User: The target is a carrier domain-containing protein from Streptomycetaceae.

Target sequence: MSPVQSILRSALTAKFEVPGSAIVPEASLESLGLDSLSLAELALILQEELGVKVEEHETAGSTTVGELSRVLLAKCATATAGAQ

Starting nanobody binder, numbered sequentially: QVKLQESGGGLVQPGGSLRLSCASSVPVFGINFMGWYRQAPGKQRELVAGITRGLFTDYADSVKGRFTISRDDAKNTVFLQMNSLTTEDTAVYYCNAFIREGGRGVEYWGQGTQVTVSS

Advisor: All structures and effects here are computed by comparing modelled interfaces; none is measured.

User: How would you categorise F33M with T52M: affinity-enhancing, affinity-reducing or neutral?

Advisor: Strongly affinity-reducing, by prediction. The binder's Phe33, in CDR1, rests against target Pro3, Ser6 and Ile7, while its Thr52, in CDR2, touches Ile7 and hydrogen-bonds to Glu49. The variant has no reliable placement. Methionine offers neither a ring nor a hydroxyl, so either mutation could be responsible. The starting design remains the incumbent.

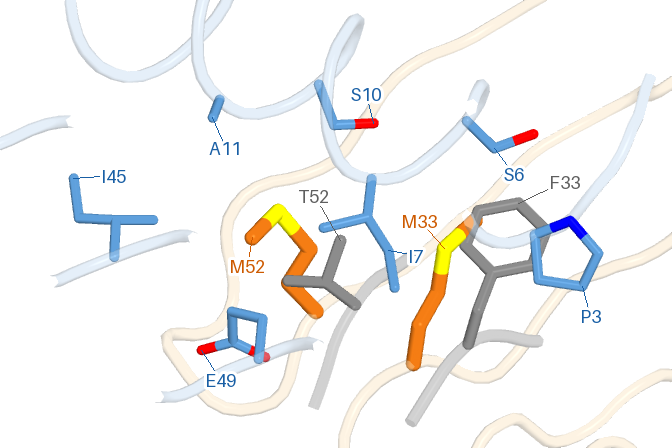
F33M and T52M with target Pro3, Ser6, Ile7 and Glu49; old side chains are gray, new ones orange and target residues blue. These views use one predicted model apiece and draw its polar contacts as dashes; the discussion ignores those that don't recur across predictions.

User: Is there any binding penalty from T52K with Y108K?

Advisor: Yes, a large predicted penalty, so both are dropped. Lysine might seem a good partner for target Glu49, but it is much longer than the threonine that already reaches it. The binder also gives up the CDR3 ring, Tyr108, that lies against target Ala81. No dependable complex emerges to separate these effects.

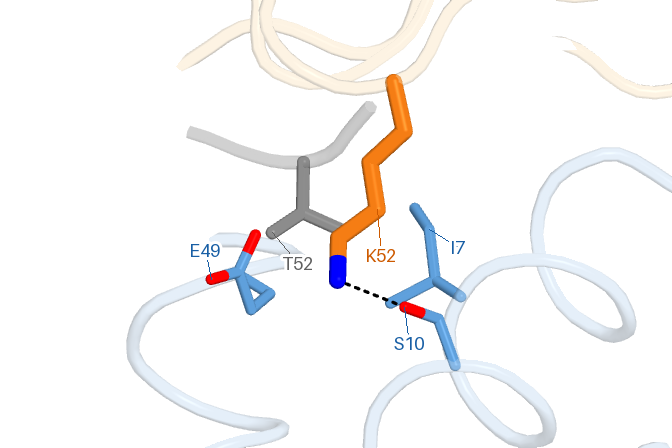
T52K with target Ile7, Ser10 and Glu49.

User: Is R53S with D58R harmful or helpful?

Advisor: Very harmful, the prediction suggests, and the incumbent stays. Binder Arg53 bonds to target Glu49 through its backbone, which serine could also do. Binder Asp58 forms a salt bridge with target Arg9 and a hydrogen bond with Thr13. Arginine there would put two positive charges together, a plausible cause, though the variant's position is uncertain and neither mutation is isolated.

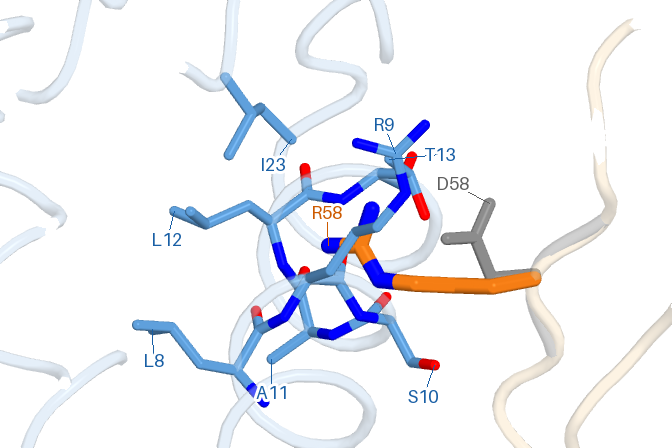
D58R, laid onto the earlier design's pose, with target Arg9, Ser10 and Thr13.

User: Tell me whether the V106I variant gains or loses affinity for the target.

Advisor: Neither; predicted affinity is about unchanged. Valine and isoleucine at this CDR3 position both lean on target Ala81, and the extra carbon finds no new partner. The incumbent keeps Val106.

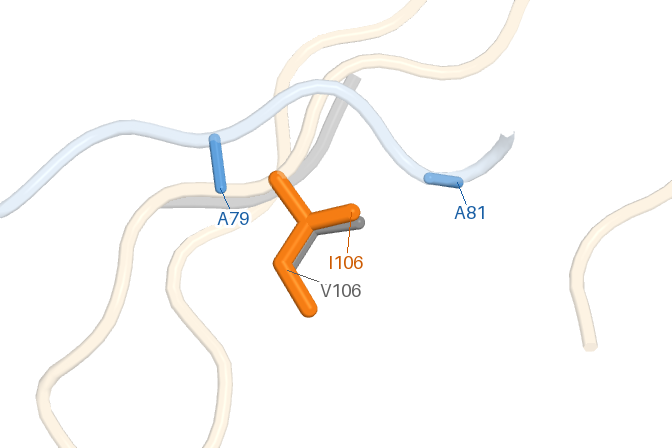
V106I with target Ala79 and Ala81.

User: If T52S went into the binder, would the complex be more or less stable?

Advisor: More stable, as modelled, and this becomes the incumbent. Serine keeps the hydrogen bond to target Glu49 but no longer touches Ile7. Binder Asp58 gains a hydrogen bond to target Ser6 and loses contact with Ser10, Phe98 trades target Ile7 for Cys76, and Phe56 leaves target Lys15. The hydroxyl seems to be the useful part, and removing the methyl may let the surfaces settle together better.

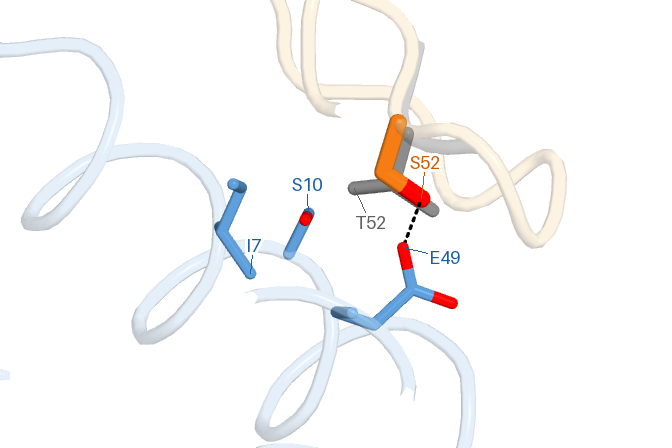
T52S with target Ile7, Ser10 and Glu49.

User: Would you expect F98Y to loosen the binder's hold?

Advisor: Yes, the predicted hold loosens, so Phe98 stays. This CDR3 ring sits against target Pro3, Val4, Cys76 and Thr78. Tyrosine loses Cys76 and gains no hydrogen bond, suggesting that its hydroxyl is poorly accommodated in this largely nonpolar patch.

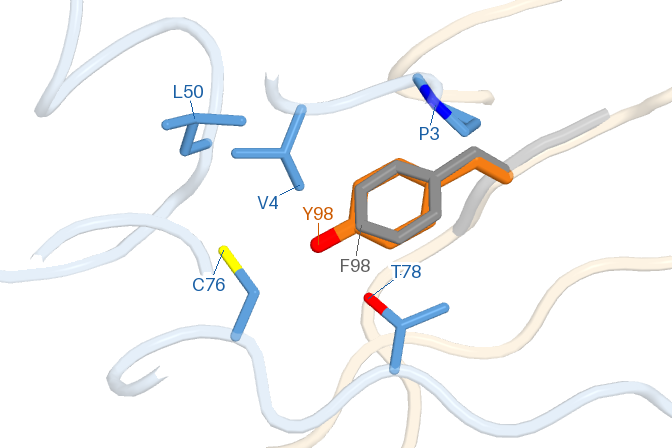
F98Y with target Pro3, Val4, Cys76 and Thr78.

User: Does T57D with Y59E count as affinity-enhancing, affinity-reducing or neutral?

Advisor: It is predicted to be sharply affinity-reducing, and is discarded. Binder Thr57 only grazes target Ser10, and Tyr59 has no consistent partner, so their contacts don't explain why the variant cannot be placed reliably. Acids on both sides of Asp58 might disturb CDR2, but that is conjecture.

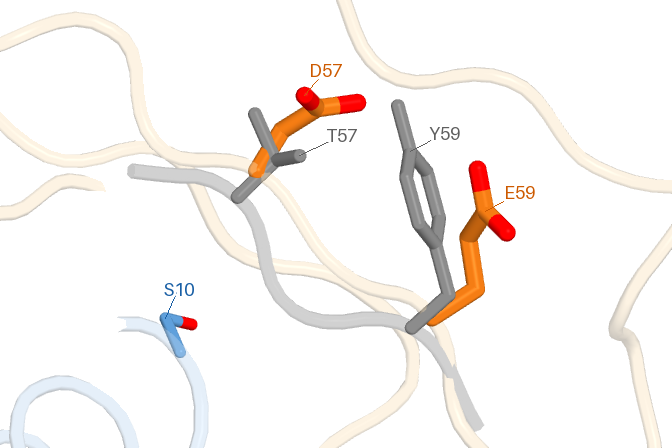
T57D and Y59E with target Ser10.

User: Does S52D with R100H carry a binding penalty?

Advisor: Yes, a heavy one in the prediction, which finds no convincing arrangement. Aspartate replaces the binder hydroxyl that bonds to target Glu49, probably setting acid against acid. In CDR3, Arg100 touches target Leu50 and bonds to the backbone of Leu50 and Lys75, which histidine may not reproduce. Either could matter, and neither is kept.

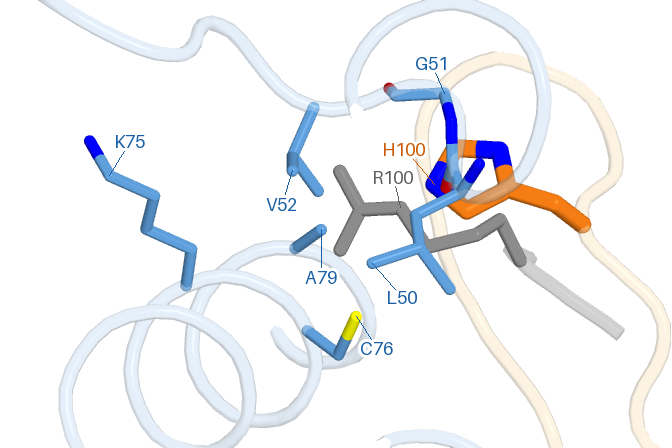
R100H with target Leu50, Gly51, Lys75 and Cys76.

User: Would F33I with R104Y help or harm?

Advisor: It appears to harm predicted binding greatly, and the incumbent stands. Binder Arg104 merely brushes target Cys76, Ala77 and Ala79, whereas Phe33 sits firmly against Pro3, Ser6 and Ile7. That makes the lost ring the likelier cause, though this pair yields no trustworthy structure and cannot settle the question.

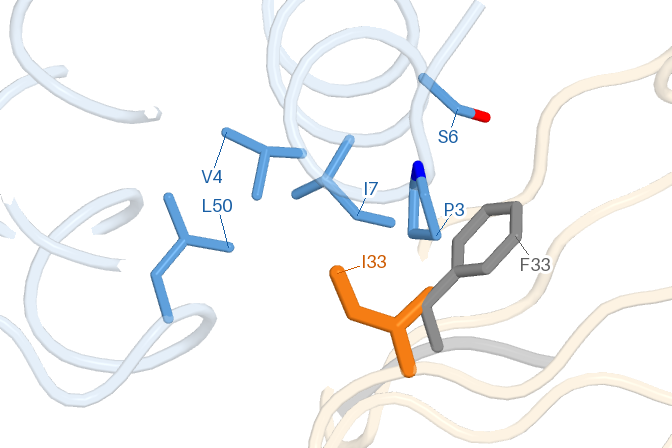
F33I with target Pro3, Ser6 and Ile7.

User: Does the R104A and G105I variant gain or lose affinity?

Advisor: It loses predicted affinity and is set aside. Ala104 gives up arginine's faint contacts. Binder Gly105 makes backbone-to-backbone hydrogen bonds with target Cys76 and Ala79, and isoleucine replaces these with packing against Pro3 and Cys76.

Elsewhere, binder Phe33 loses target Pro3, Tyr37 loses its bond to Met1, and Phe56 trades Glu49 for Lys15, while Thr57 and Asp58 pick up target Thr13 and Ser10, respectively. Bulk at 105 may push the interface out of alignment, though R104A could contribute.

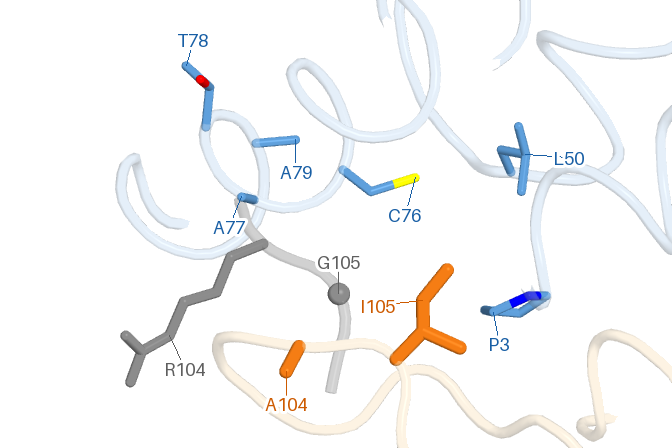
G105I and R104A with target Pro3, Cys76, Ala77 and Ala79.

User: With F33I alone, would the complex be more or less stable?

Advisor: Far less stable, by prediction, so Phe33 stays. This mutation is enough to leave the binder without a credible docking position. Isoleucine is hydrophobic too, so target Pro3, Ser6 and Ile7 probably need the reach and flat face of the ring.

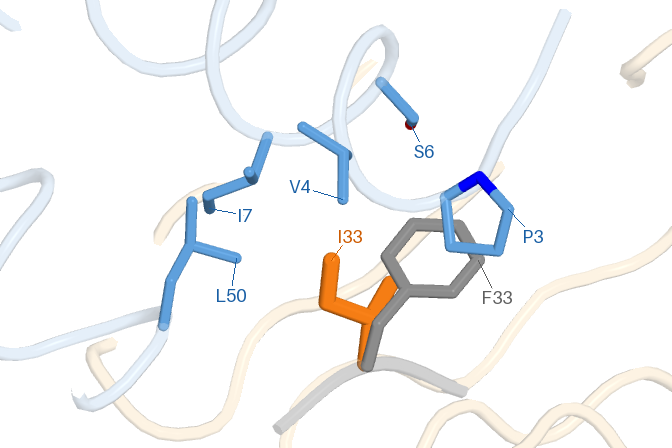
F33I with target Pro3, Val4, Ser6 and Ile7.

User: Should R53K with T57L loosen the hold on the target?

Advisor: No, the modelled hold tightens, and both join the incumbent. Lys53 keeps the backbone bond to target Glu49 but lacks arginine's bond to the Glu48 backbone. Leu57 skims target Ser10 as threonine does, and binder Asp58 loses some packing with target Arg9. These contacts don't explain the gain, and neither mutation can take sole credit.

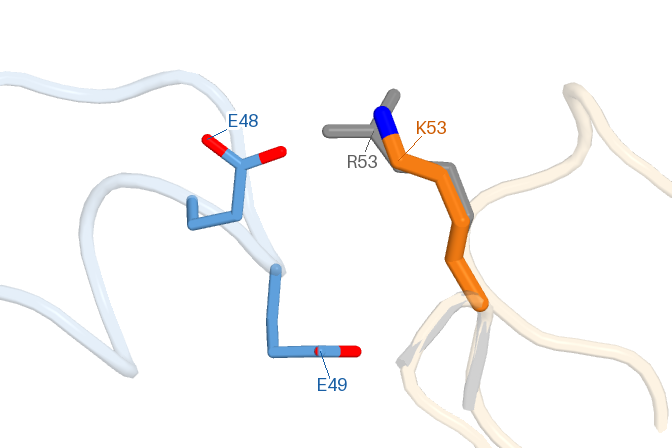
R53K with target Glu48 and Glu49.

User: Categorise F33S with G105F: affinity-enhancing, affinity-reducing or neutral.

Advisor: Severely affinity-reducing, as computed, and both are left out. Serine removes the binder's ring from target Pro3, Ser6 and Ile7, while phenylalanine adds bulk where Gly105 bonds to the backbone of target Cys76. The placement is unreliable, and since losing Phe33 may suffice, this says little about G105F itself.

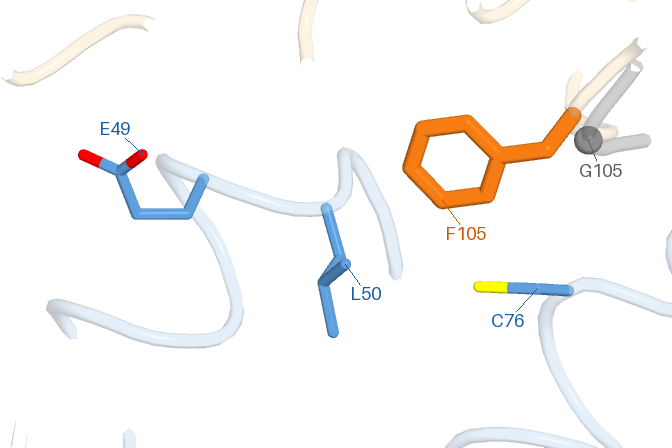
G105F, laid onto the earlier design's pose, with target Glu49, Leu50 and Cys76.

User: Is there a binding cost to Y59L with G105I?

Advisor: Yes, a steep predicted cost, with no well-defined complex, so the incumbent holds. Binder Tyr59 has only a glancing contact with target Arg9, while Gly105 makes the backbone bond to Cys76. Every variant enlarging position 105 has fared worse, which suggests glycine allows a close approach, but each also carries another mutation.

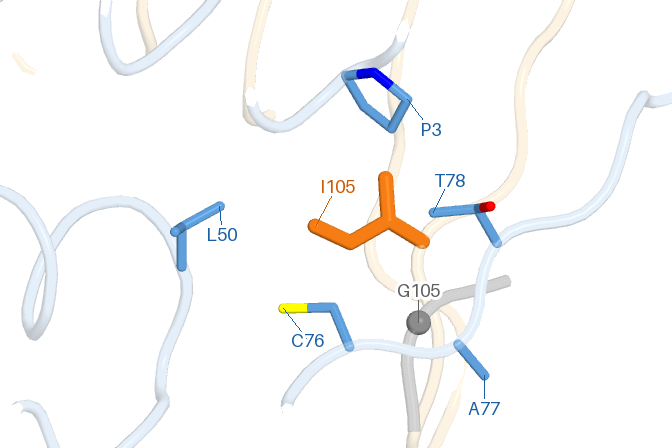
G105I with target Pro3, Leu50, Cys76 and Thr78.

User: Is N32A helpful or harmful?

Advisor: Harmful, going by the prediction, so Asn32 is retained. This CDR1 residue hydrogen-bonds to the backbone of target Glu49, whereas alanine just grazes Ile7 and Glu49. Binder Arg100 also loses a bond to the target's Gly51 backbone. A new bond from Lys53 to target Glu48 apparently does not compensate.

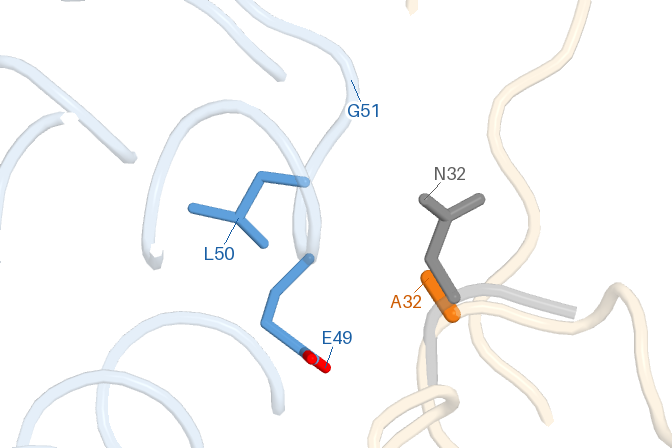
N32A with target Glu49, Leu50 and Gly51.

User: Tell me whether F29S with R100N gains or loses affinity.

Advisor: It gains predicted affinity and becomes the incumbent. Neither phenylalanine nor serine at CDR1 position 29 consistently touches the target. Asn100 keeps arginine's hydrogen bonds to the backbone of target Leu50 and Gly51 while giving up packing against Leu50, and binder Phe98 gains contact with target Thr78. A compact amide may make those bonds with less flexibility to lose, though F29S could contribute indirectly.

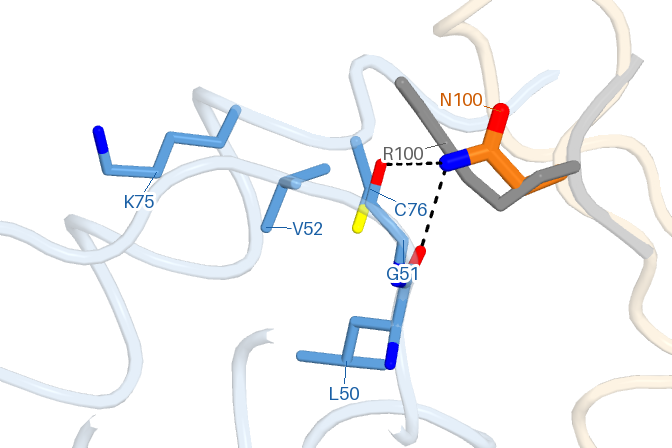
R100N with target Leu50, Gly51 and Val52.

User: Which design is best overall?

Advisor: The one carrying F29S, T52S, R53K, T57L and R100N. Its predicted binding is far better than the starting design's, and its interface is modelled with confidence.

Final sequence: QVKLQESGGGLVQPGGSLRLSCASSVPVSGINFMGWYRQAPGKQRELVAGISKGLFLDYADSVKGRFTISRDDAKNTVFLQMNSLTTEDTAVYYCNAFINEGGRGVEYWGQGTQVTVSS

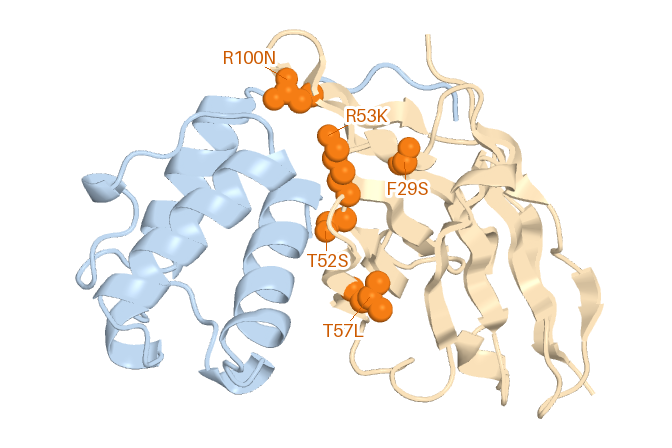
The whole final complex, with the target pale blue, the binder pale orange and side chains that differ from the start as orange spheres.

User: What does this target want from a binder?

Advisor: The predictions favor phenylalanine at binder positions 33 and 98, covering the target patch from Pro3 to Ile7, with Phe98 also reaching Cys76 and Thr78. Binder Phe56 lies against target Ser10, Ala11, Ala14, Ile45 and Glu49, though no variant tests it.

Around target Glu49 to Gly51, they favor compact hydrogen-bonding groups: Ser52 and the backbone of 53 and 54 for Glu49, and Asn32 and Asn100 for the target's backbone. An acid at binder position 58 suits target Arg9 and Ser6. In CDR3, Gly105 and Glu107 pair backbone to backbone with the target stretch from Cys76 to Ala81, and position 106 accepts valine or isoleucine.

The clearest things to avoid are isoleucine at 33, tyrosine at 98 and alanine at 32. On the weaker evidence of paired mutations, the predictions also disfavor long or charged side chains at 52, a positive charge at 58, acids flanking it, and bulk at 105.